The target is glycine cleavage system H protein from an Actinomycetota bacterium.

Target sequence: MIKYTETYEYIIVDGNVGTVGISGEASDKLGEIYLVELPEIGKSFAKGQEAAVIESVKSAADVYCPVGGNVIEINSALETKPELVSNSPLEDGWLFKIEIADTSELAELMDREEFKKHLNEES

Starting nanobody, numbered sequentially along the chain: QVQLQESGGGLVQPGGSLRLSCAASGSTFFPPSTGWYRQAPGKQRELVAAINPSSFTEYADSVKGRFTISRDNAKNTVYLQMNSLKPEDTAVYYCTARLFFILEEYWGQGTQVTVSS

Structure prediction before any mutation:
Amino acid sequence: MIKYTETYEYIIVDGNVGTVGISGEASDKLGEIYLVELPEIGKSFAKGQEAAVIESVKSAADVYCPVGGNVIEINSALETKPELVSNSPLEDGWLFKIEIADTSELAELMDREEFKKHLNEES
Amino acid sequence: QVQLQESGGGLVQPGGSLRLSCAASGSTFFPPSTGWYRQAPGKQRELVAAINPSSFTEYADSVKGRFTISRDNAKNTVYLQMNSLKPEDTAVYYCTARLFFILEEYWGQGTQVTVSS
Repeated sequence: MIKYTETYEYIIVDGNVGTVGISGEASDKLGEIYLVELPEIGKSFAKGQEAAVIESVKSAADVYCPVGGNVIEINSALETKPELVSNSPLEDGWLFKIEIADTSELAELMDREEFKKHLNEES
Repeated sequence: QVQLQESGGGLVQPGGSLRLSCAASGSTFFPPSTGWYRQAPGKQRELVAAINPSSFTEYADSVKGRFTISRDNAKNTVYLQMNSLKPEDTAVYYCTARLFFILEEYWGQGTQVTVSS
């Protein structure tokens, strides 16, 4: 299952584990990414709390945690290959994984069709 | 350019309430990260409350339980409800905004809040 936020993050859910990244649409808006600041393993975040930062040559963006959870894994490949966030946002370019605290918060997020509509309303 | 206009300040007795408004005008991509700062005479500016694009809120310890920040996206307006006001809340209150994708910060001109008996 995949869900999206109004701020262009995604979460891919398998049981109570969520894989968090930014959508391809978000990475396109950032341009060339050269740095990703990932959260520490073991840190907990609330829904909507700033958990990571992505820096590009022309801008930077906060990454907000889609639902509350505890960080259980980070994508350490991004330390040397931050371009994966742009080149493979949904596969190799994931940012971190959380153990989801309250799965009912997922119901507040958009599915893919709602996210596409959200993107079109902003264009 | 984004422009911010504060309103709702004034003189109030201790224990009273005020509601500050911050109306944003200009082109924005998302609701910005919006906050309220305050500066009393002779003191540094300090964060009072903030709300980010995901509606996550944070508050200074000195105002927790008394102040509430909220956002109305349809009106491009952020509110600060201030209850149980104390003389130490006396300050100029500034609305700030930071645009998503552009880490440029905008500030309003400020609104005076005076709490005195």

All structures and binding outcomes here are computed predictions, not measurements.

N52T+S54N / the target: predicted to be strongly unfavorable. In the starting design, CDR2 residue Asn52 hydrogen-bonds to the target's Gly48 backbone and rests against its Tyr64, while Ser54 touches both. The candidate cannot be placed reliably on the target, so neither replacement can be singled out.

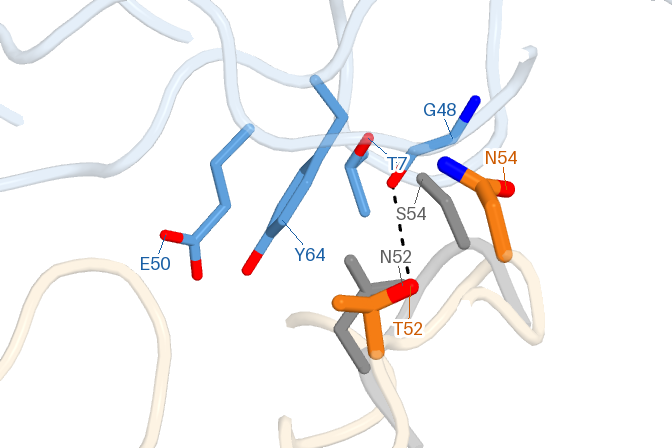
N52T+S54N near the target's Gly48, Glu50 and Tyr64, with old side chains gray, new ones orange and target residues blue. The close-ups each come from a single predicted structure, whose polar contacts are dashed; the text goes by what most predictions agree on, which may be fewer bonds.

Swap in F56Y+I102E and the nanobody ends up a stronger predicted binder. In CDR2, Tyr56 covers the target's Ala46, Gly48 and Gln49 as phenylalanine did, adding a hydroxyl that may suit this partly polar loop. CDR3 position 102 only grazes the target's Ala60 either way. The binder's Asn52 also gains a hydrogen bond to the target's Glu50. Both replacements carry forward in the new parent, the design that candidates are built on and compared with.

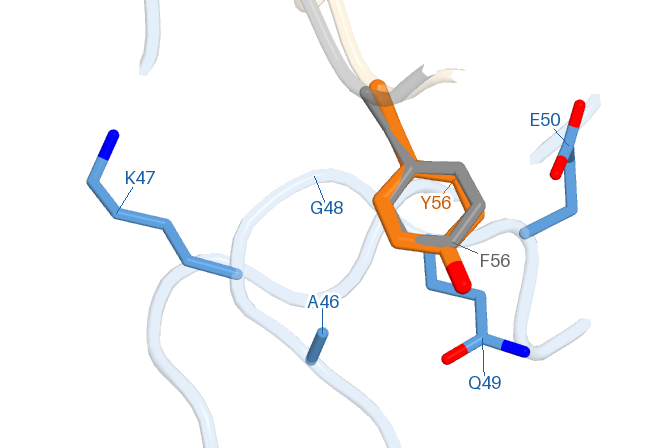
F56Y beside target residues Ala46 to Glu50.

Compared with the parent, the binder carrying S54I+L103V shows a predicted loss of affinity. Ile54 still meets the target's Gly48 and Tyr64, and Val103 in CDR3 still meets its Ser59 and Ala60. However, the binder's Asn52 loses its bond to the target's Glu50, which may account for the decline. The parent stays.

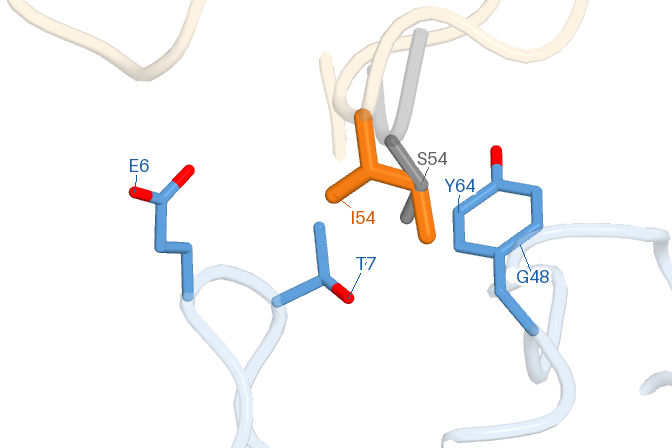
S54I with the target's Gly48 and Tyr64.

Once F29K+E102I is made, the binder is expected to grip the target more loosely than the parent does. Phe29 in CDR1 only brushes the target's Glu122, whereas lysine there approaches the target's own Lys29, where like charges could repel. Ile102 has no lasting contact and removes the recently added glutamate. Either could contribute.

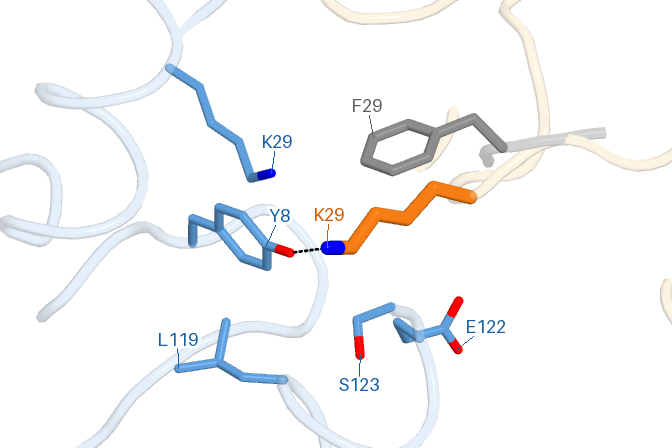
F29K with the target's Tyr8, Lys29 and Glu122.

Change: P53Q+Y56Q. Predicted effect on the binder's hold: much looser. The parent's Pro53 sits against the target's Tyr64, and its Tyr56 lies over the loop around target Gly48. Flexible glutamines offer neither proline's backbone restraint nor tyrosine's flat face, which may be why no dependable binding position emerges.

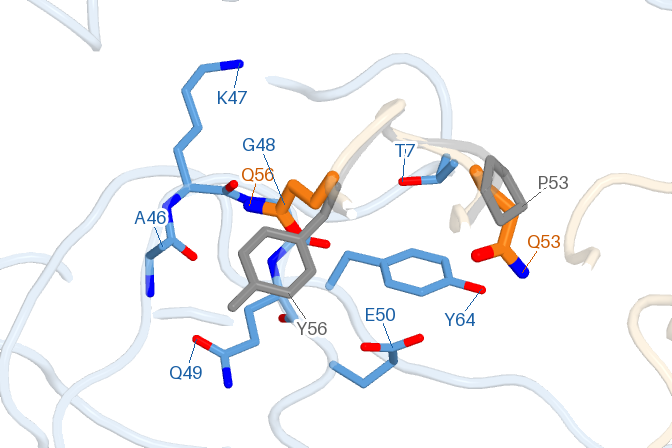
P53Q+Y56Q laid onto the parent's pose, near the target's Ala46, Gly48, Gln49 and Tyr64.

Y56L+R98Y / the target: highly unfavorable in the prediction. The binder gives up the ring covering the target's Ala46, Gly48 and Gln49, along with the salt bridge from CDR3 residue Arg98 to the target's Asp62. Tyrosine cannot supply that positive charge. The modelled complex is too uncertain to show new contacts.

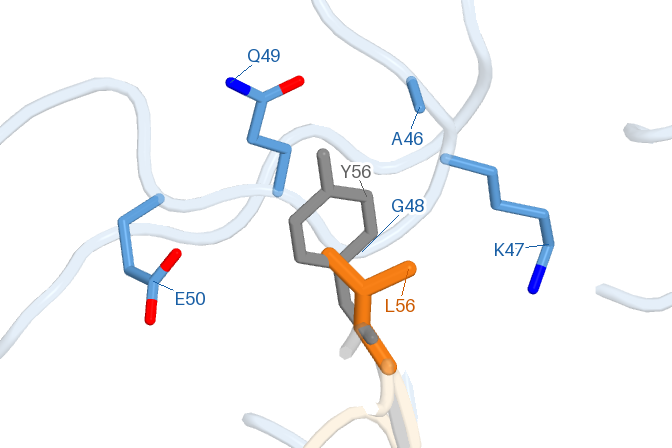
Y56L beside target residues Ala46 to Glu50.

Swap in N52T alone and the result is a weaker predicted binder. Thr52 keeps the hydrogen bond to the target's Gly48 backbone and the contact with its Tyr64, but not the bond to its Glu50. The binder's Ser54 also comes away from Gly48 and Tyr64. Asparagine's longer amide side chain appears able to link partners that threonine cannot span.

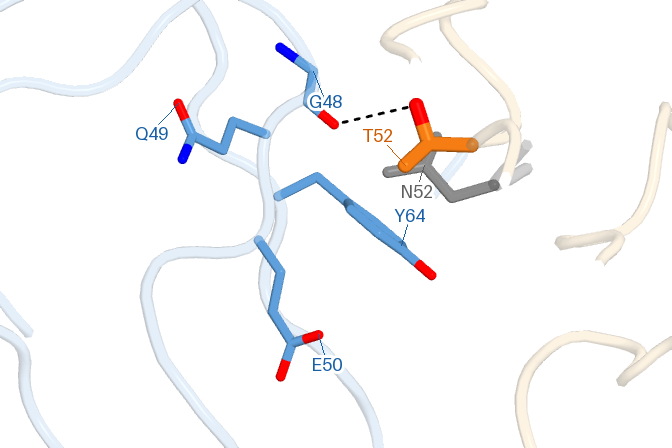
N52T with the target's Gly48, Glu50 and Tyr64.

Against the parent, the binder carrying Y56S+F101W shows a large computed loss of affinity. Phe101 in CDR3 nestles among the target's Tyr8, Lys29, Leu30 and Ala61. Tryptophan may be too bulky there, and serine leaves little at binder position 56 to cover the target's loop. With no trustworthy arrangement of the complex, both explanations remain open.

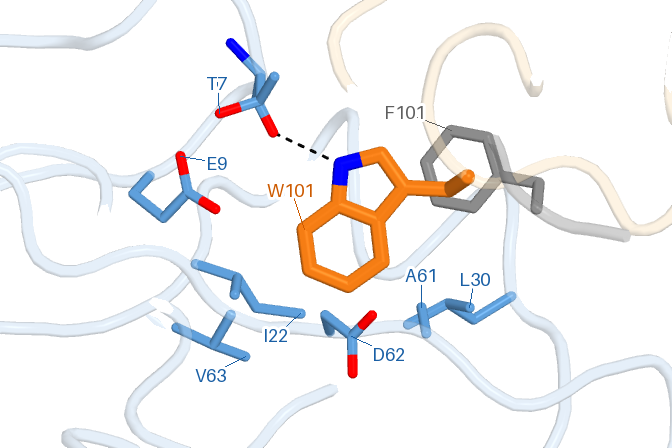
F101W with the target's Leu30, Ala61 and Asp62.

With Y56I+L103I made, the binder is predicted to grip far more loosely than the parent. Both positions receive a side chain that branches close to the backbone, replacing the ring over the target's Gly48 loop and the leucine against its Ser59 and Ala60. No convincing complex results, suggesting that hydrophobic character alone is insufficient for at least one of them.

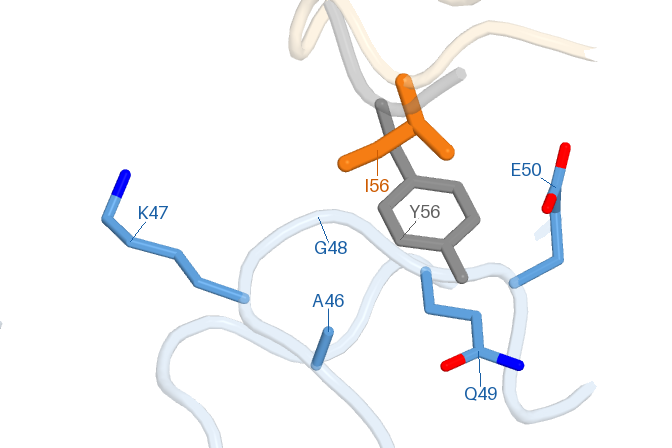
Y56I beside target residues Ala46 to Glu50.

Change: S55G+F100I. Predicted effect on the hold: tighter. CDR2 position 55 has no stable target contact before or after. In CDR3, Phe100 lay against the target's Thr7 and Tyr8, while the smaller Ile100 keeps Thr7. The binder's Ser54 gains a hydrogen bond to the target's Gly48 backbone, perhaps because a neighboring glycine lets CDR2 turn more easily. The credit cannot be divided, and both replacements join the parent.

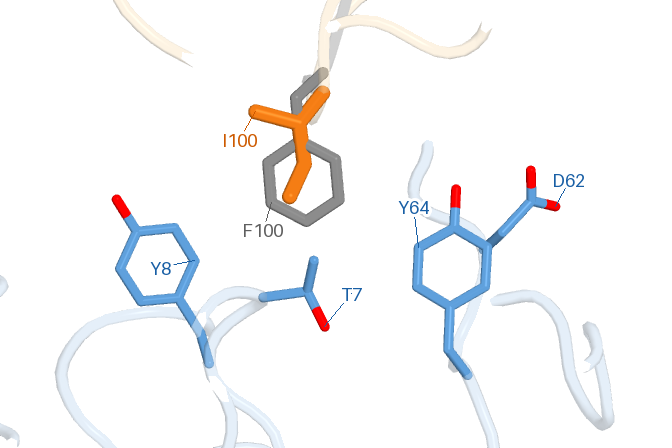
F100I with the target's Thr7, Tyr8, Asp62 and Tyr64.

P32A+F101L / the target: predicted to be very unfavorable. Pro32 has no regular target contact, though it may shape CDR1. The parent's Phe101 now touches the target's Ala26 as well as Tyr8, Lys29, Leu30 and Ala61, a space leucine probably fills less well. The candidate's placement is too doubtful to check this.

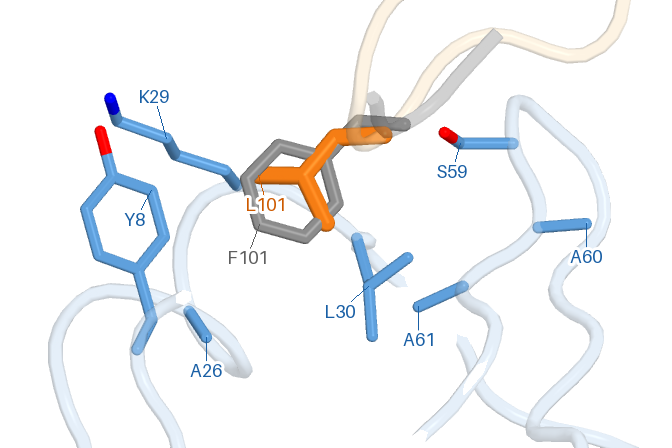
F101L among the target's Tyr8, Ala26, Lys29, Leu30 and Ala61.

Swap N52T into the current parent and it ends up a much weaker predicted binder. Thr52 again keeps the target's Gly48 and Tyr64 but misses its Glu50, and the binder's Ser54 loses its new hydrogen bond. A fresh contact between binder Pro53 and target Thr7 does not compensate. Asn52 seems to support its neighbor as well as making its own bonds.

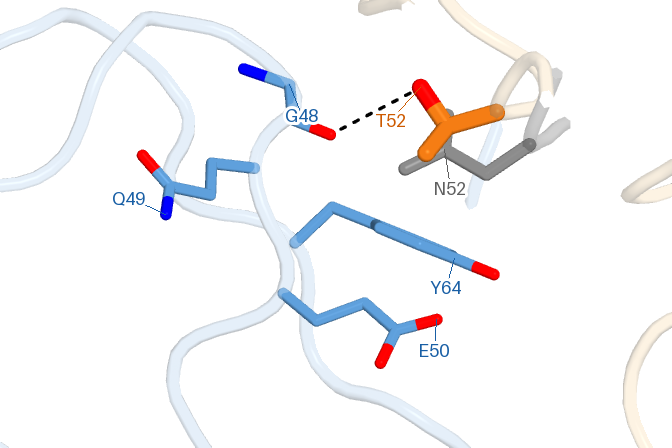
N52T with the target's Gly48, Gln49, Glu50 and Tyr64.

Compared with the parent, the binder carrying F29S shows essentially no change in predicted affinity. Phenylalanine and serine both just skim the target's Glu122, so the ring apparently contributes little in this setting. The parent keeps Phe29.

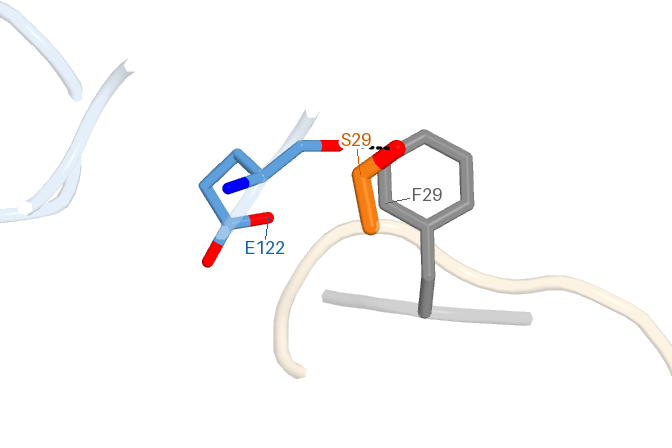
F29S beside the target's Glu122.

Once S54G+L103S is made, the modelled grip is much looser than the parent's. Gly54 cannot make serine's hydrogen bond to the target's Gly48 and only grazes the surrounding surface, while Ser103 falls away from the target's Ser59 and Ala60. The binder also loses Phe30's contact with target Thr7 and Arg98's salt bridge to target Asp62, suggesting a disturbance across the interface.

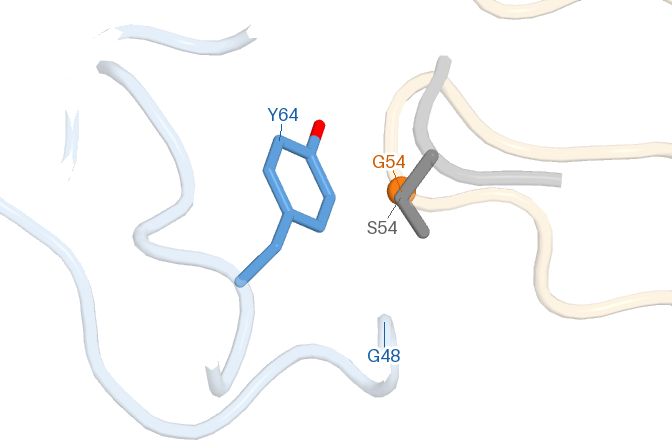
S54G with the target's Gly48 and Tyr64.

Change: F30L. Expected effect on the hold: tighter. In CDR1, Phe30 reached the target's Glu6, Thr7, His118 and Glu122, whereas leucine settles against Thr7 and Tyr8. The binder's Phe29 now lies against His118 and Glu121 on a target helix, so the smaller side chain plausibly makes room for its neighbor. This candidate becomes the parent.

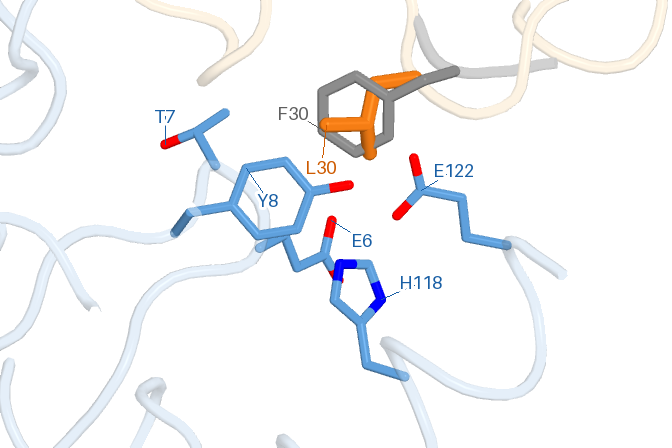
F30L with the target's Thr7, Tyr8, His118 and Glu122.

T57I+F101L / the target: strongly unfavorable, by prediction. CDR2 position 57 makes no persistent contact as either residue. Leu101 keeps the target's Tyr8, Lys29 and Leu30, but loses Ala26, Ala61 and a backbone hydrogen bond to Ser59. The binder's Leu30 also leaves target Thr7. Underfilling at position 101 is the likelier cause, although it is not tested alone.

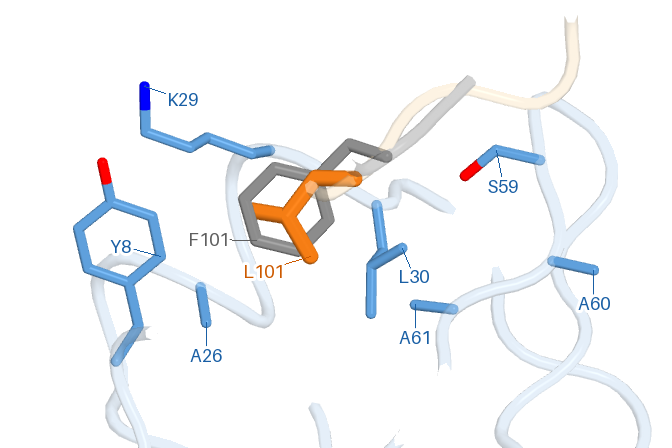
F101L with the target's Tyr8, Ala26, Lys29, Leu30, Ser59 and Ala61.

Swap in Y56F+I100V and the nanobody is predicted to be a far weaker binder. The parent's Tyr56 by now hydrogen-bonds to the target's Gln49, and phenylalanine preserves the packing without that bond. Ile100 touches the target's Thr7 and Tyr8, while the shorter valine holds neither. Each small trim removes an interaction, so either could matter.

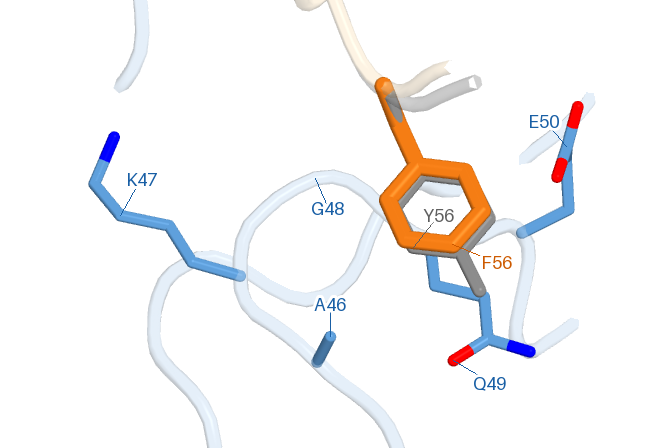
Y56F with the target's Ala46, Gly48 and Gln49.

Relative to the parent, the binder carrying F29S+R98K shows a steep predicted drop in affinity. Phe29 now rests on the target's His118, Glu121 and Glu122, and serine retains only Glu122, so its earlier neutrality may no longer apply. Lys98 remains positive but hardly reaches the target's Asp62, losing arginine's salt bridge. The binder's Asn52 also lets go of target Glu50.

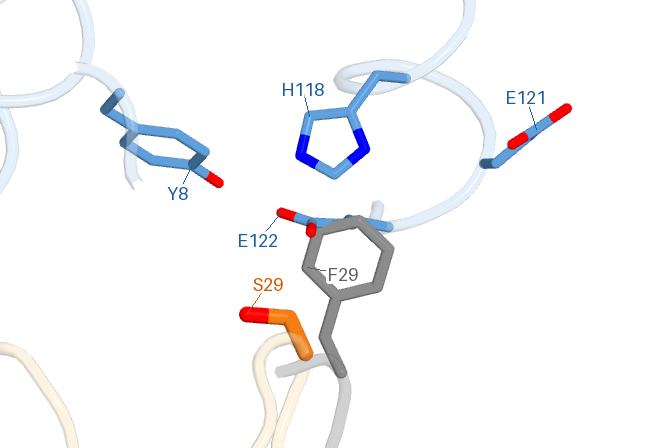
F29S with the target's His118, Glu121 and Glu122.

Once S54G is made alone, the binder is expected to grip far more loosely than the parent does. Gly54 loses the hydrogen bond to the target's Gly48 backbone and the contact with its Tyr64. Binder Tyr56 also leaves Gly48, and binder Ile100 leaves target Tyr8. This small serine appears to help seat residues well beyond itself.

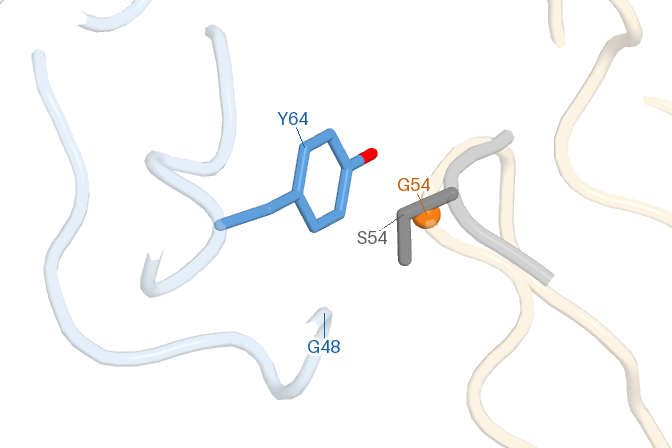
S54G beside the target's Gly48 and Tyr64.

The best design overall carries F30L+S55G+F56Y+F100I+I102E. It has a confidently modelled interface and is predicted to bind far better than the starting nanobody.

Its sequence: QVQLQESGGGLVQPGGSLRLSCAASGSTFLPPSTGWYRQAPGKQRELVAAINPSGYTEYADSVKGRFTISRDNAKNTVYLQMNSLKPEDTAVYYCTARLIFELEEYWGQGTQVTVSS

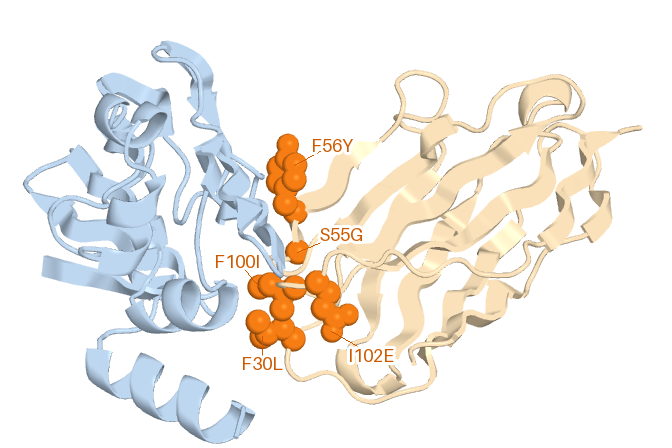
The whole final complex, with the target pale blue, the binder pale orange and side chains that differ from the start as orange spheres.

Around the target's Gly48, Gln49, Glu50 and Tyr64, the predictions favor a CDR2 with precise hydrogen bonding. Single replacements support the binder's Asn52, which links Gly48 to Glu50, and its Ser54, which also bonds to Gly48. Paired replacements are consistent with keeping Pro53 against Tyr64, glycine at 55, and tyrosine at 56 for its ring and hydroxyl.

In CDR3, the predictions favor Arg98 opposite the target's Asp62, Ile100 against its Thr7 and Tyr8, Phe101 between its Tyr8, Leu30 and Ala61, and Leu103 against its Ser59 and Ala60, though none is tested in isolation. Glu102 accompanies a gain without a contact to explain it. In CDR1, leucine is favored over phenylalanine at 30, with Phe29 lying against the target's His118 helix.

The clearest things to avoid, as predicted, are threonine at binder position 52 and glycine at 54. The paired candidates also caution against removing the ring at 56, replacing Arg98 even with lysine, shortening Ile100, resizing Phe101, or placing a positive charge near the target's Lys29.